# Antibody mutations at a helical site on an ABM domain-containing protein

A glutamine stood out on the target, an ABM domain-containing protein: the third binding loops of the antibody's heavy chain (HC) and light chain (LC) converged on it. All structures here were computed, and each outcome reflects a prediction about the interface, not a measured affinity.

Target sequence: MAKIVISAQIDLDPAQREEALKKGKVHIDAALAQPGCIAYDWSADGNDPARVNVFEEWESEEALAAHFAGQAYAGMRDHIGTFGLTNAVSRKYRVDAEGPVYNAEGVATEAFD

Starting antibody Fv: VH: QVQLQESGPGLVKPSETLSLTCTVSGFSINLYDIHWVRQAPGKGLEWLGVILFTGITNYNTPFTSRLTISVDTSKNQFSLKLSSVTAADTAVYYCARTDETAFGHWGQGTLVTVSS VL: EIVLTQSPDFQSVTPKEKVTITCRASQSVLSFLHWYQQKPDQSPKLLIKHATTLESGIPSRFSGSGSGTDFTLTINSLEAEDAATYYCQQSLLYPDTFGQGTKLEIK

Numbering runs sequentially along each chain, and residues without an HC or LC label belong to the target.

That glutamine, Gln71, made a backbone hydrogen bond with LC Ser91 and a hydrogen bond with LC Asp96, while LC Tyr94 and HC Thr101 rested against it. Arg77 formed a salt bridge with HC Asp33, HC Glu100 reached His27, Asp78 and His79, and CDR-L1 covered the helix from Val26 to Ala30. Each design was built on the current lead, initially this antibody, and compared with it.

## CDR-H2 beside Ala69

HC Leu52Arg ranked worse. The leucine had lain against Ala69, whereas the arginine could not be placed reliably. A long, charged side chain probably suited this small nonpolar contact poorly.

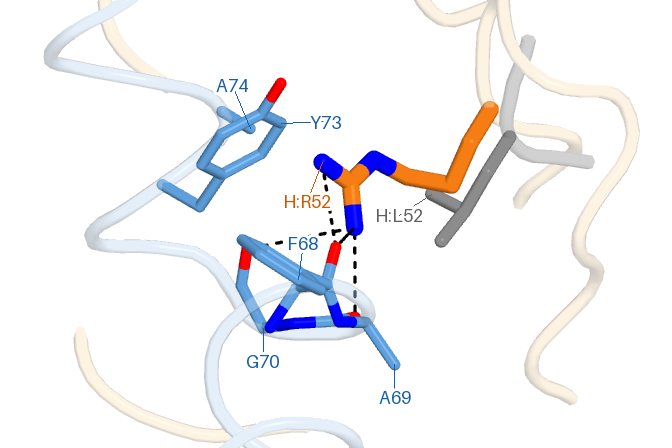
HC Leu52Arg near Phe68, Ala69 and Tyr73, with the old side chain in gray, the new one in orange and target residues in blue. Only one of the repeated predictions is pictured each time, with dashes for its possible hydrogen bonds; the text counts only contacts that most of the models share.

## The light-chain loops at Ala30 and Gln71

LC Phe32Pro + LC Leu92Val was predicted to impair binding severely. The phenylalanine had covered Val26, His27 and Ala30, and the leucine had grazed Ala30 and Gln71. Neither replacement had a dependable modelled position. Proline may have distorted CDR-L1, but the two effects were not separated.

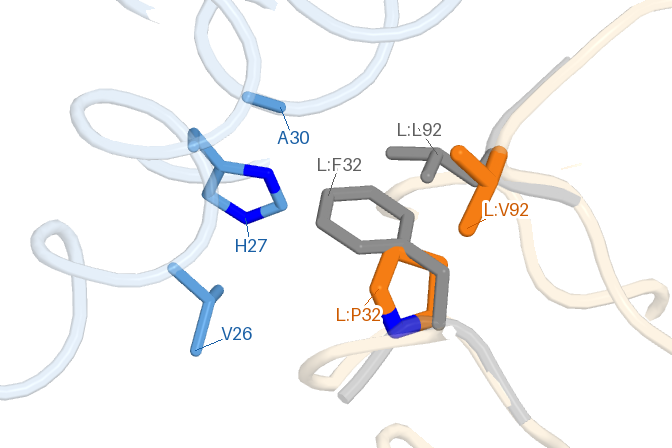
LC Phe32Pro + LC Leu92Val, laid onto the earlier design's pose, beside Val26, His27 and Ala30.

With LC Leu30Pro, the modelled interaction got much weaker. Leucine had leaned on Asp29 and Ala30, and where proline sat was uncertain. Its ring has less reach and restricts the backbone, either of which could have mattered.

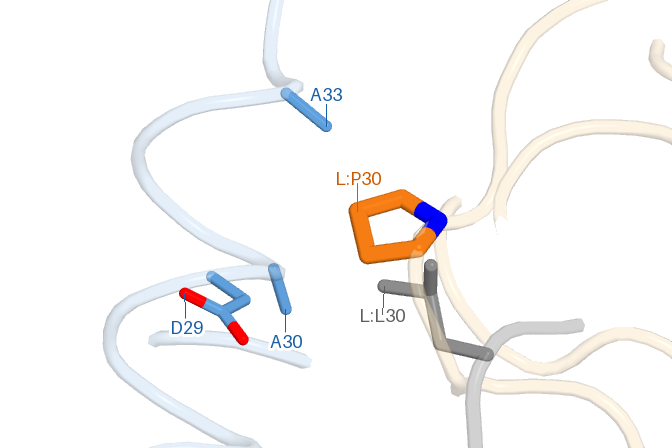
LC Leu30Pro beside Asp29, Ala30 and Ala33.

LC Leu93Asp ranked better and became the current lead. The leucine had only brushed Gln71, and the aspartate made no lasting contact with the target. Meanwhile, the salt bridge between HC Asp33 and Arg77 disappeared. These contacts did not explain the gain.

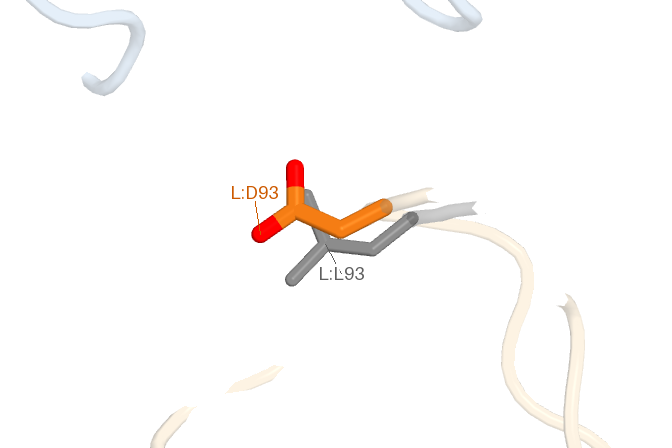
LC Leu93Asp, with no target residue close enough to draw.

LC Leu30His was expected to hurt badly. Leucine's contact with Asp29 and Ala30 gave way to an unresolved placement. A flat, polar ring was presumably a poor substitute for an aliphatic side chain against this helix.

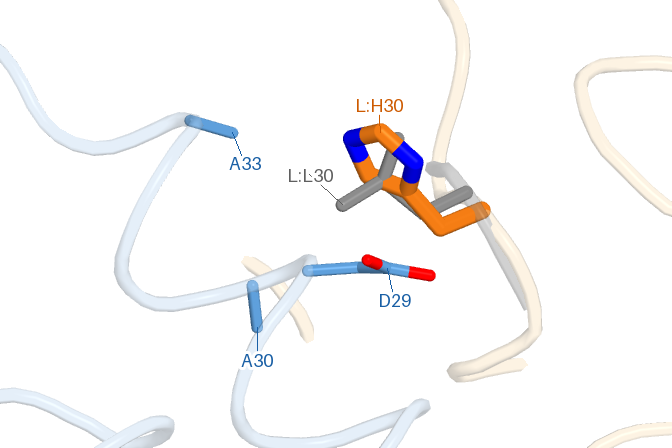
LC Leu30His facing Asp29, Ala30 and Ala33.

LC Ser91His + LC Asp96Ser ranked far worse. Both original residues had hydrogen-bonded with Gln71, and neither new one could be located with confidence. Crowding by histidine, the shorter reach of serine, or both may have disrupted the fit around the glutamine.

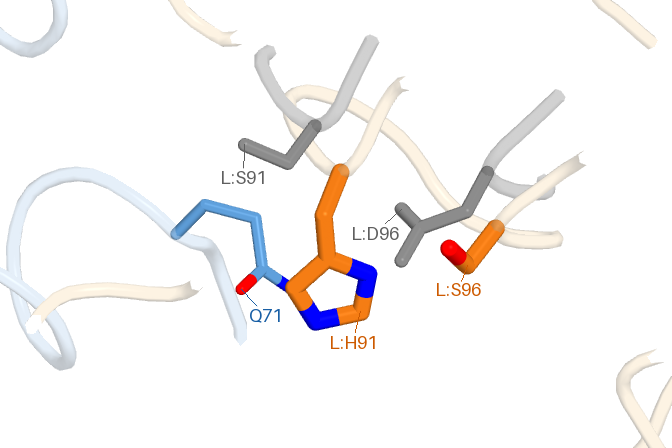
LC Ser91His + LC Asp96Ser around Gln71.

## The heavy-chain loops at Arg77

HC Ile29Val + HC Phe53Ile was predicted to improve binding, and both mutations were carried forward. HC position 29 had no persistent target contact before or after, while HC Ile53 lay against Arg77 as the phenylalanine had. The HC Asp33 salt bridge to Arg77 returned, and LC Leu30 lost touch with Asp29. A smaller neighbour may have let the arginine settle toward its charged partner, though neither mutation was tested alone.

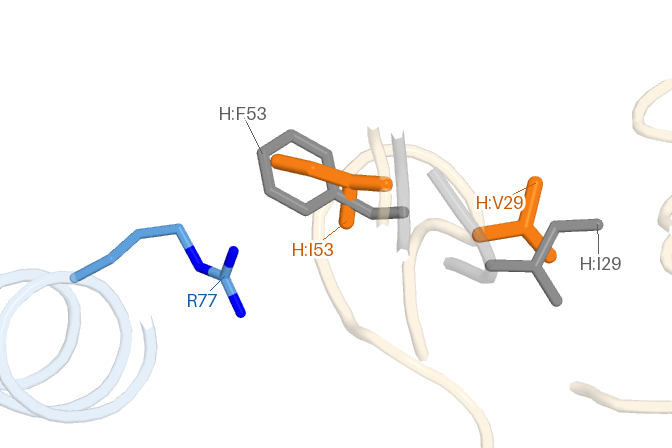
HC Ile29Val + HC Phe53Ile, shown with Arg77.

## CDR-L3 and the base of CDR-H1

The modelled interaction weakened sharply with LC Ser91Gln + LC Tyr94Gln. The serine had shared a backbone hydrogen bond with Gln71, and the tyrosine had pressed against that residue. Neither replacement took a reliable position. Added bulk at one site and lost aromatic surface at the other were both plausible causes.

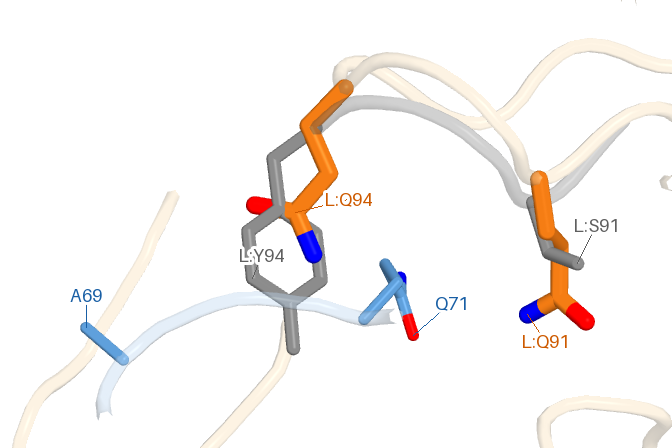
LC Ser91Gln + LC Tyr94Gln near Ala69 and Gln71.

HC Ile34Val left the ranking essentially unchanged and was not kept. Neither residue engaged the target consistently, so removing a methyl group probably mattered little to the interface.

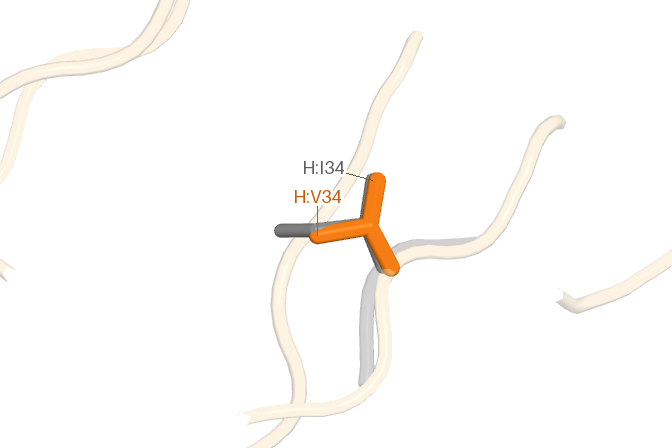
HC Ile34Val, with no target residue near enough to show.

LC Leu92Ile ranked about level with the current lead, which stayed in place. Isoleucine sat against Ala30, where leucine had only skimmed Ala30 and Gln71, but LC His50 lost its contact with Val26. The gain and loss may have cancelled.

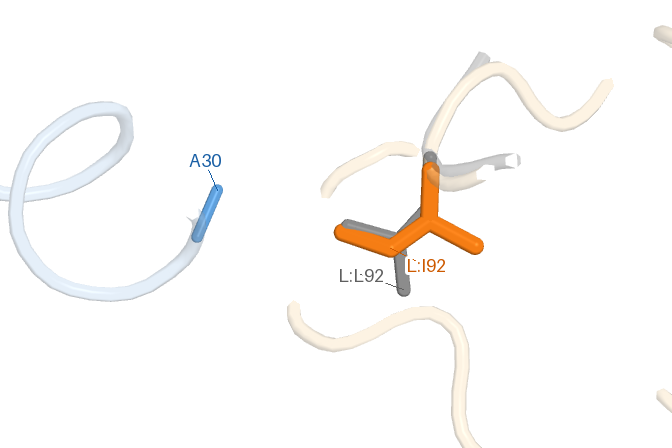
LC Leu92Ile next to Ala30.

## The heavy chain's acidic residues

HC Glu100Thr + LC Asp93Ser was expected to hurt. Threonine preserved the packing against His27, Asp78 and His79 and the backbone hydrogen bond with Asp78, but lacked glutamate's hydrogen bonds to the histidines. LC position 93 made only glancing contact with Gln71 either way. Losing the long carboxylate side chain seemed the likelier cause, although the design also removed the previously favorable LC Asp93.

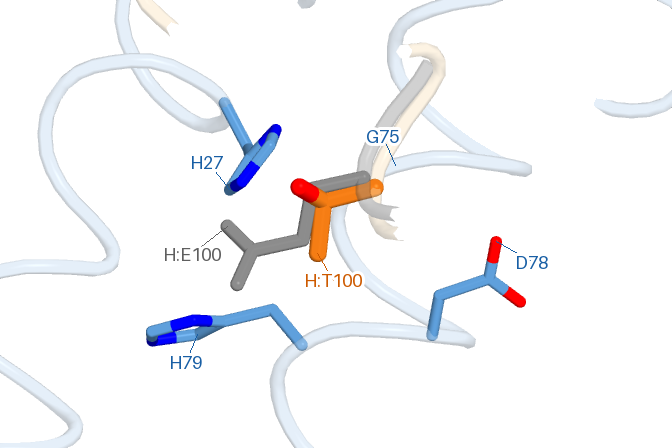
HC Glu100Thr among His27, Asp78 and His79.

HC Asp99Leu + LC Leu30Ile ranked worse. The heavy-chain mutation removed a faint contact with Asp78, and HC Tyr32 also came away from that residue. In the light chain, isoleucine met Asp29 where leucine had met Ala30. Either shift could have been responsible.

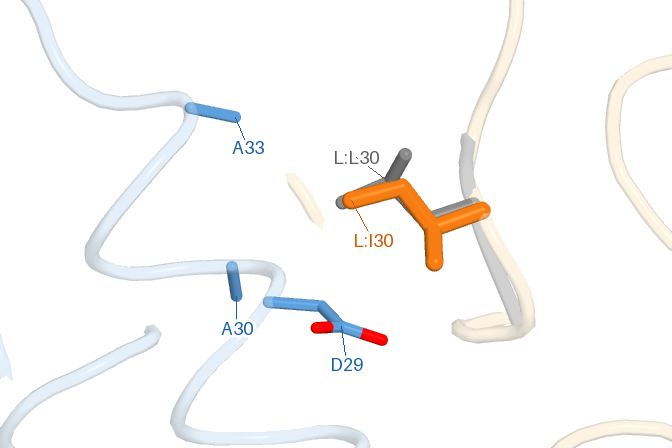
LC Leu30Ile alongside Asp29, Ala30 and Ala33.

HC Asp33Ser was predicted to impair binding greatly. The neutral serine lost the Arg77 salt bridge and found no stable contact in its place. HC Glu100 also lost its hydrogen bond to His27 and its packing against Asp78. Since an earlier lead had advanced without the bridge, this wider loosening may have contributed.

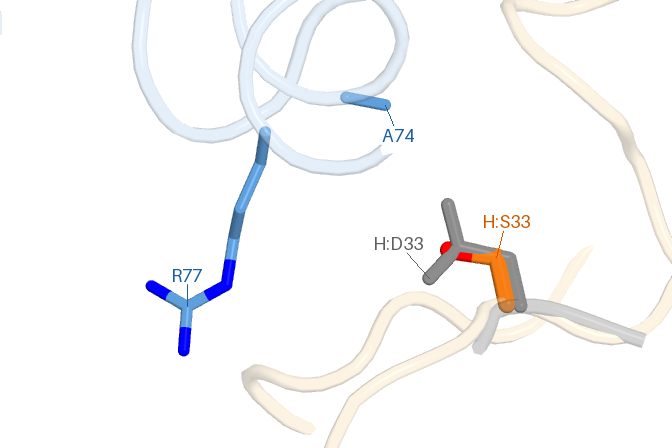
HC Asp33Ser near Ala74 and Arg77.

## The contacts with Ala69 and Ala30

HC Leu52Ile made no appreciable difference to the prediction and was set aside. Isoleucine covered Ala69 just as leucine had. Together with the arginine result, this suggested that nonpolar character mattered more here than branching.

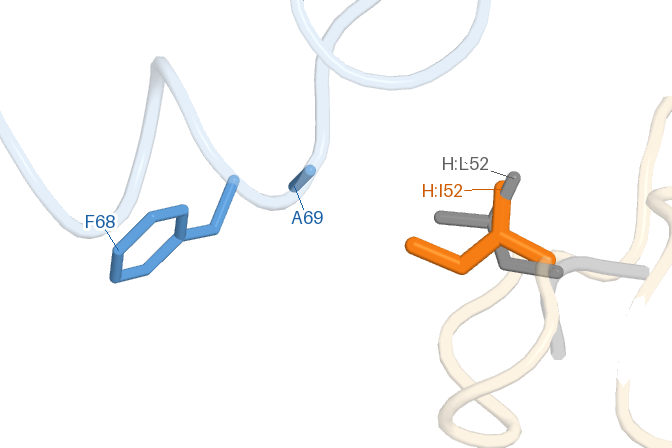
HC Leu52Ile beside Phe68 and Ala69.

LC Leu30Gly made the modelled interaction far weaker. With no side chain, glycine gave up the Ala30 contact and held on to nothing else. Like proline and histidine, it probably failed to supply the projecting nonpolar surface that leucine offered.

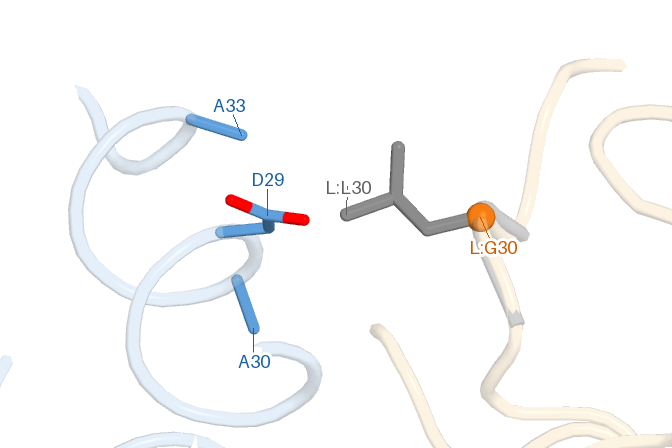
LC Leu30Gly opposite Asp29, Ala30 and Ala33.

## The third loops around Gln71

LC Ser91Gln, on its own, ranked far worse. The backbone hydrogen bond with Gln71 survived, LC Leu30 regained Asp29, and HC Tyr32 lost Asp78. These shifts hardly accounted for so large a drop. Still, every design with a bigger residue at LC position 91 fared badly, which suggested limited room.

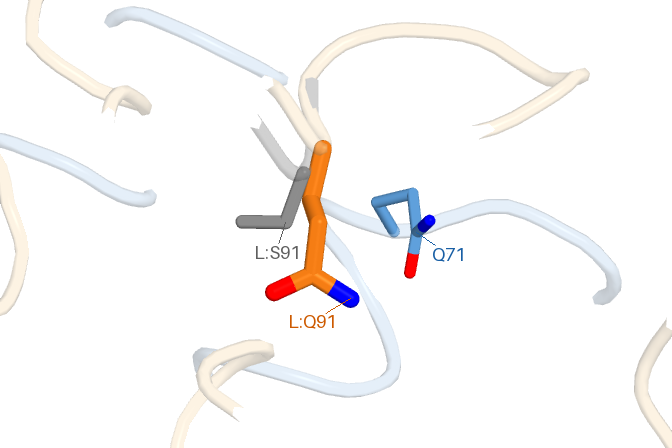
LC Ser91Gln next to Gln71.

HC Thr98Lys was expected neither to help nor to hurt, and was not adopted. Threonine had just reached Asp78, whereas lysine formed a hydrogen bond with Gln71. The accompanying loss of contact between HC Tyr32 and Asp78 may have offset the new bond.

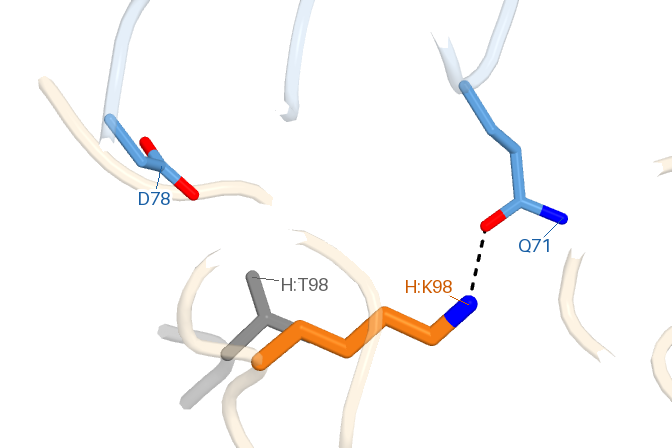
HC Thr98Lys with Gln71 and Asp78.

## CDR-L1 over Val26

With LC Phe32Leu, the modelled interaction got stronger, and the mutation was kept. Phenylalanine had spanned Val26, His27 and Ala30. Leucine retained only Val26, but LC Leu30 recovered its contact with Asp29. The smaller hydrophobic side chain may have let the loop seat better along the helix, without the backbone restriction of the proline tried earlier.

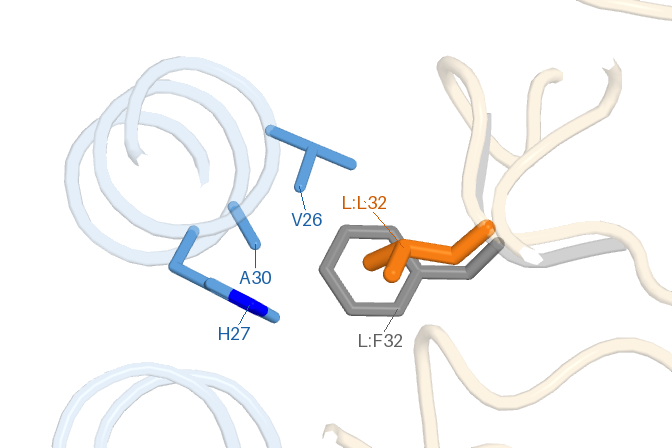
LC Phe32Leu beside Val26, His27 and Ala30.

## The whole interface

The best design combined HC Ile29Val + HC Phe53Ile + LC Phe32Leu + LC Leu93Asp. It ranked far better than the starting antibody, and its interface was predicted with confidence.

Its sequence: VH: QVQLQESGPGLVKPSETLSLTCTVSGFSVNLYDIHWVRQAPGKGLEWLGVILITGITNYNTPFTSRLTISVDTSKNQFSLKLSSVTAADTAVYYCARTDETAFGHWGQGTLVTVSS VL: EIVLTQSPDFQSVTPKEKVTITCRASQSVLSLLHWYQQKPDQSPKLLIKHATTLESGIPSRFSGSGSGTDFTLTINSLEAEDAATYYCQQSLDYPDTFGQGTKLEIK

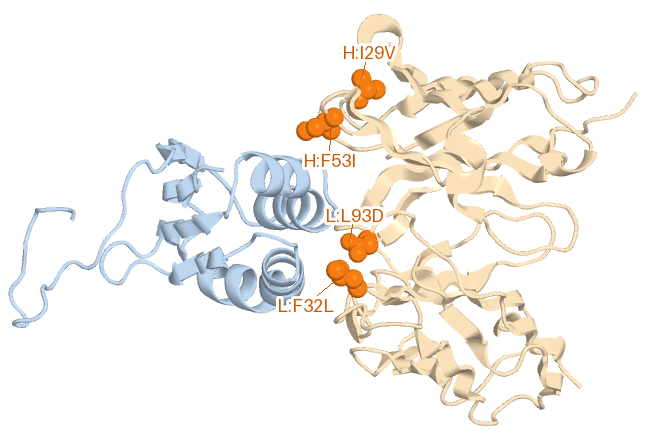
The whole final complex, with the target in pale blue, the binder in pale orange and side chains that differ from the start as orange spheres.

On the polar part of the site, the predictions favored keeping the original partners. Gln71 was best served by a small LC Ser91, with the carboxylate of LC Asp96 and the ring of LC Tyr94 alongside, although those two were changed only in pairs. Arg77 favored the acidic HC Asp33, and His27 and His79 appeared to prefer the reach of HC Glu100.

Elsewhere, the predictions favored medium-sized aliphatic side chains: LC Leu30 on Asp29 and Ala30, LC Leu32 on Val26, and leucine or isoleucine at HC position 52 on Ala69. HC Ile53 on Arg77 fitted this pattern but was tested only with HC Val29, and LC Asp93 was favored for no evident reason. The results argued against proline in CDR-L1, replacing LC Leu30, enlarging LC Ser91, removing the charge of HC Asp33, or placing arginine beside Ala69.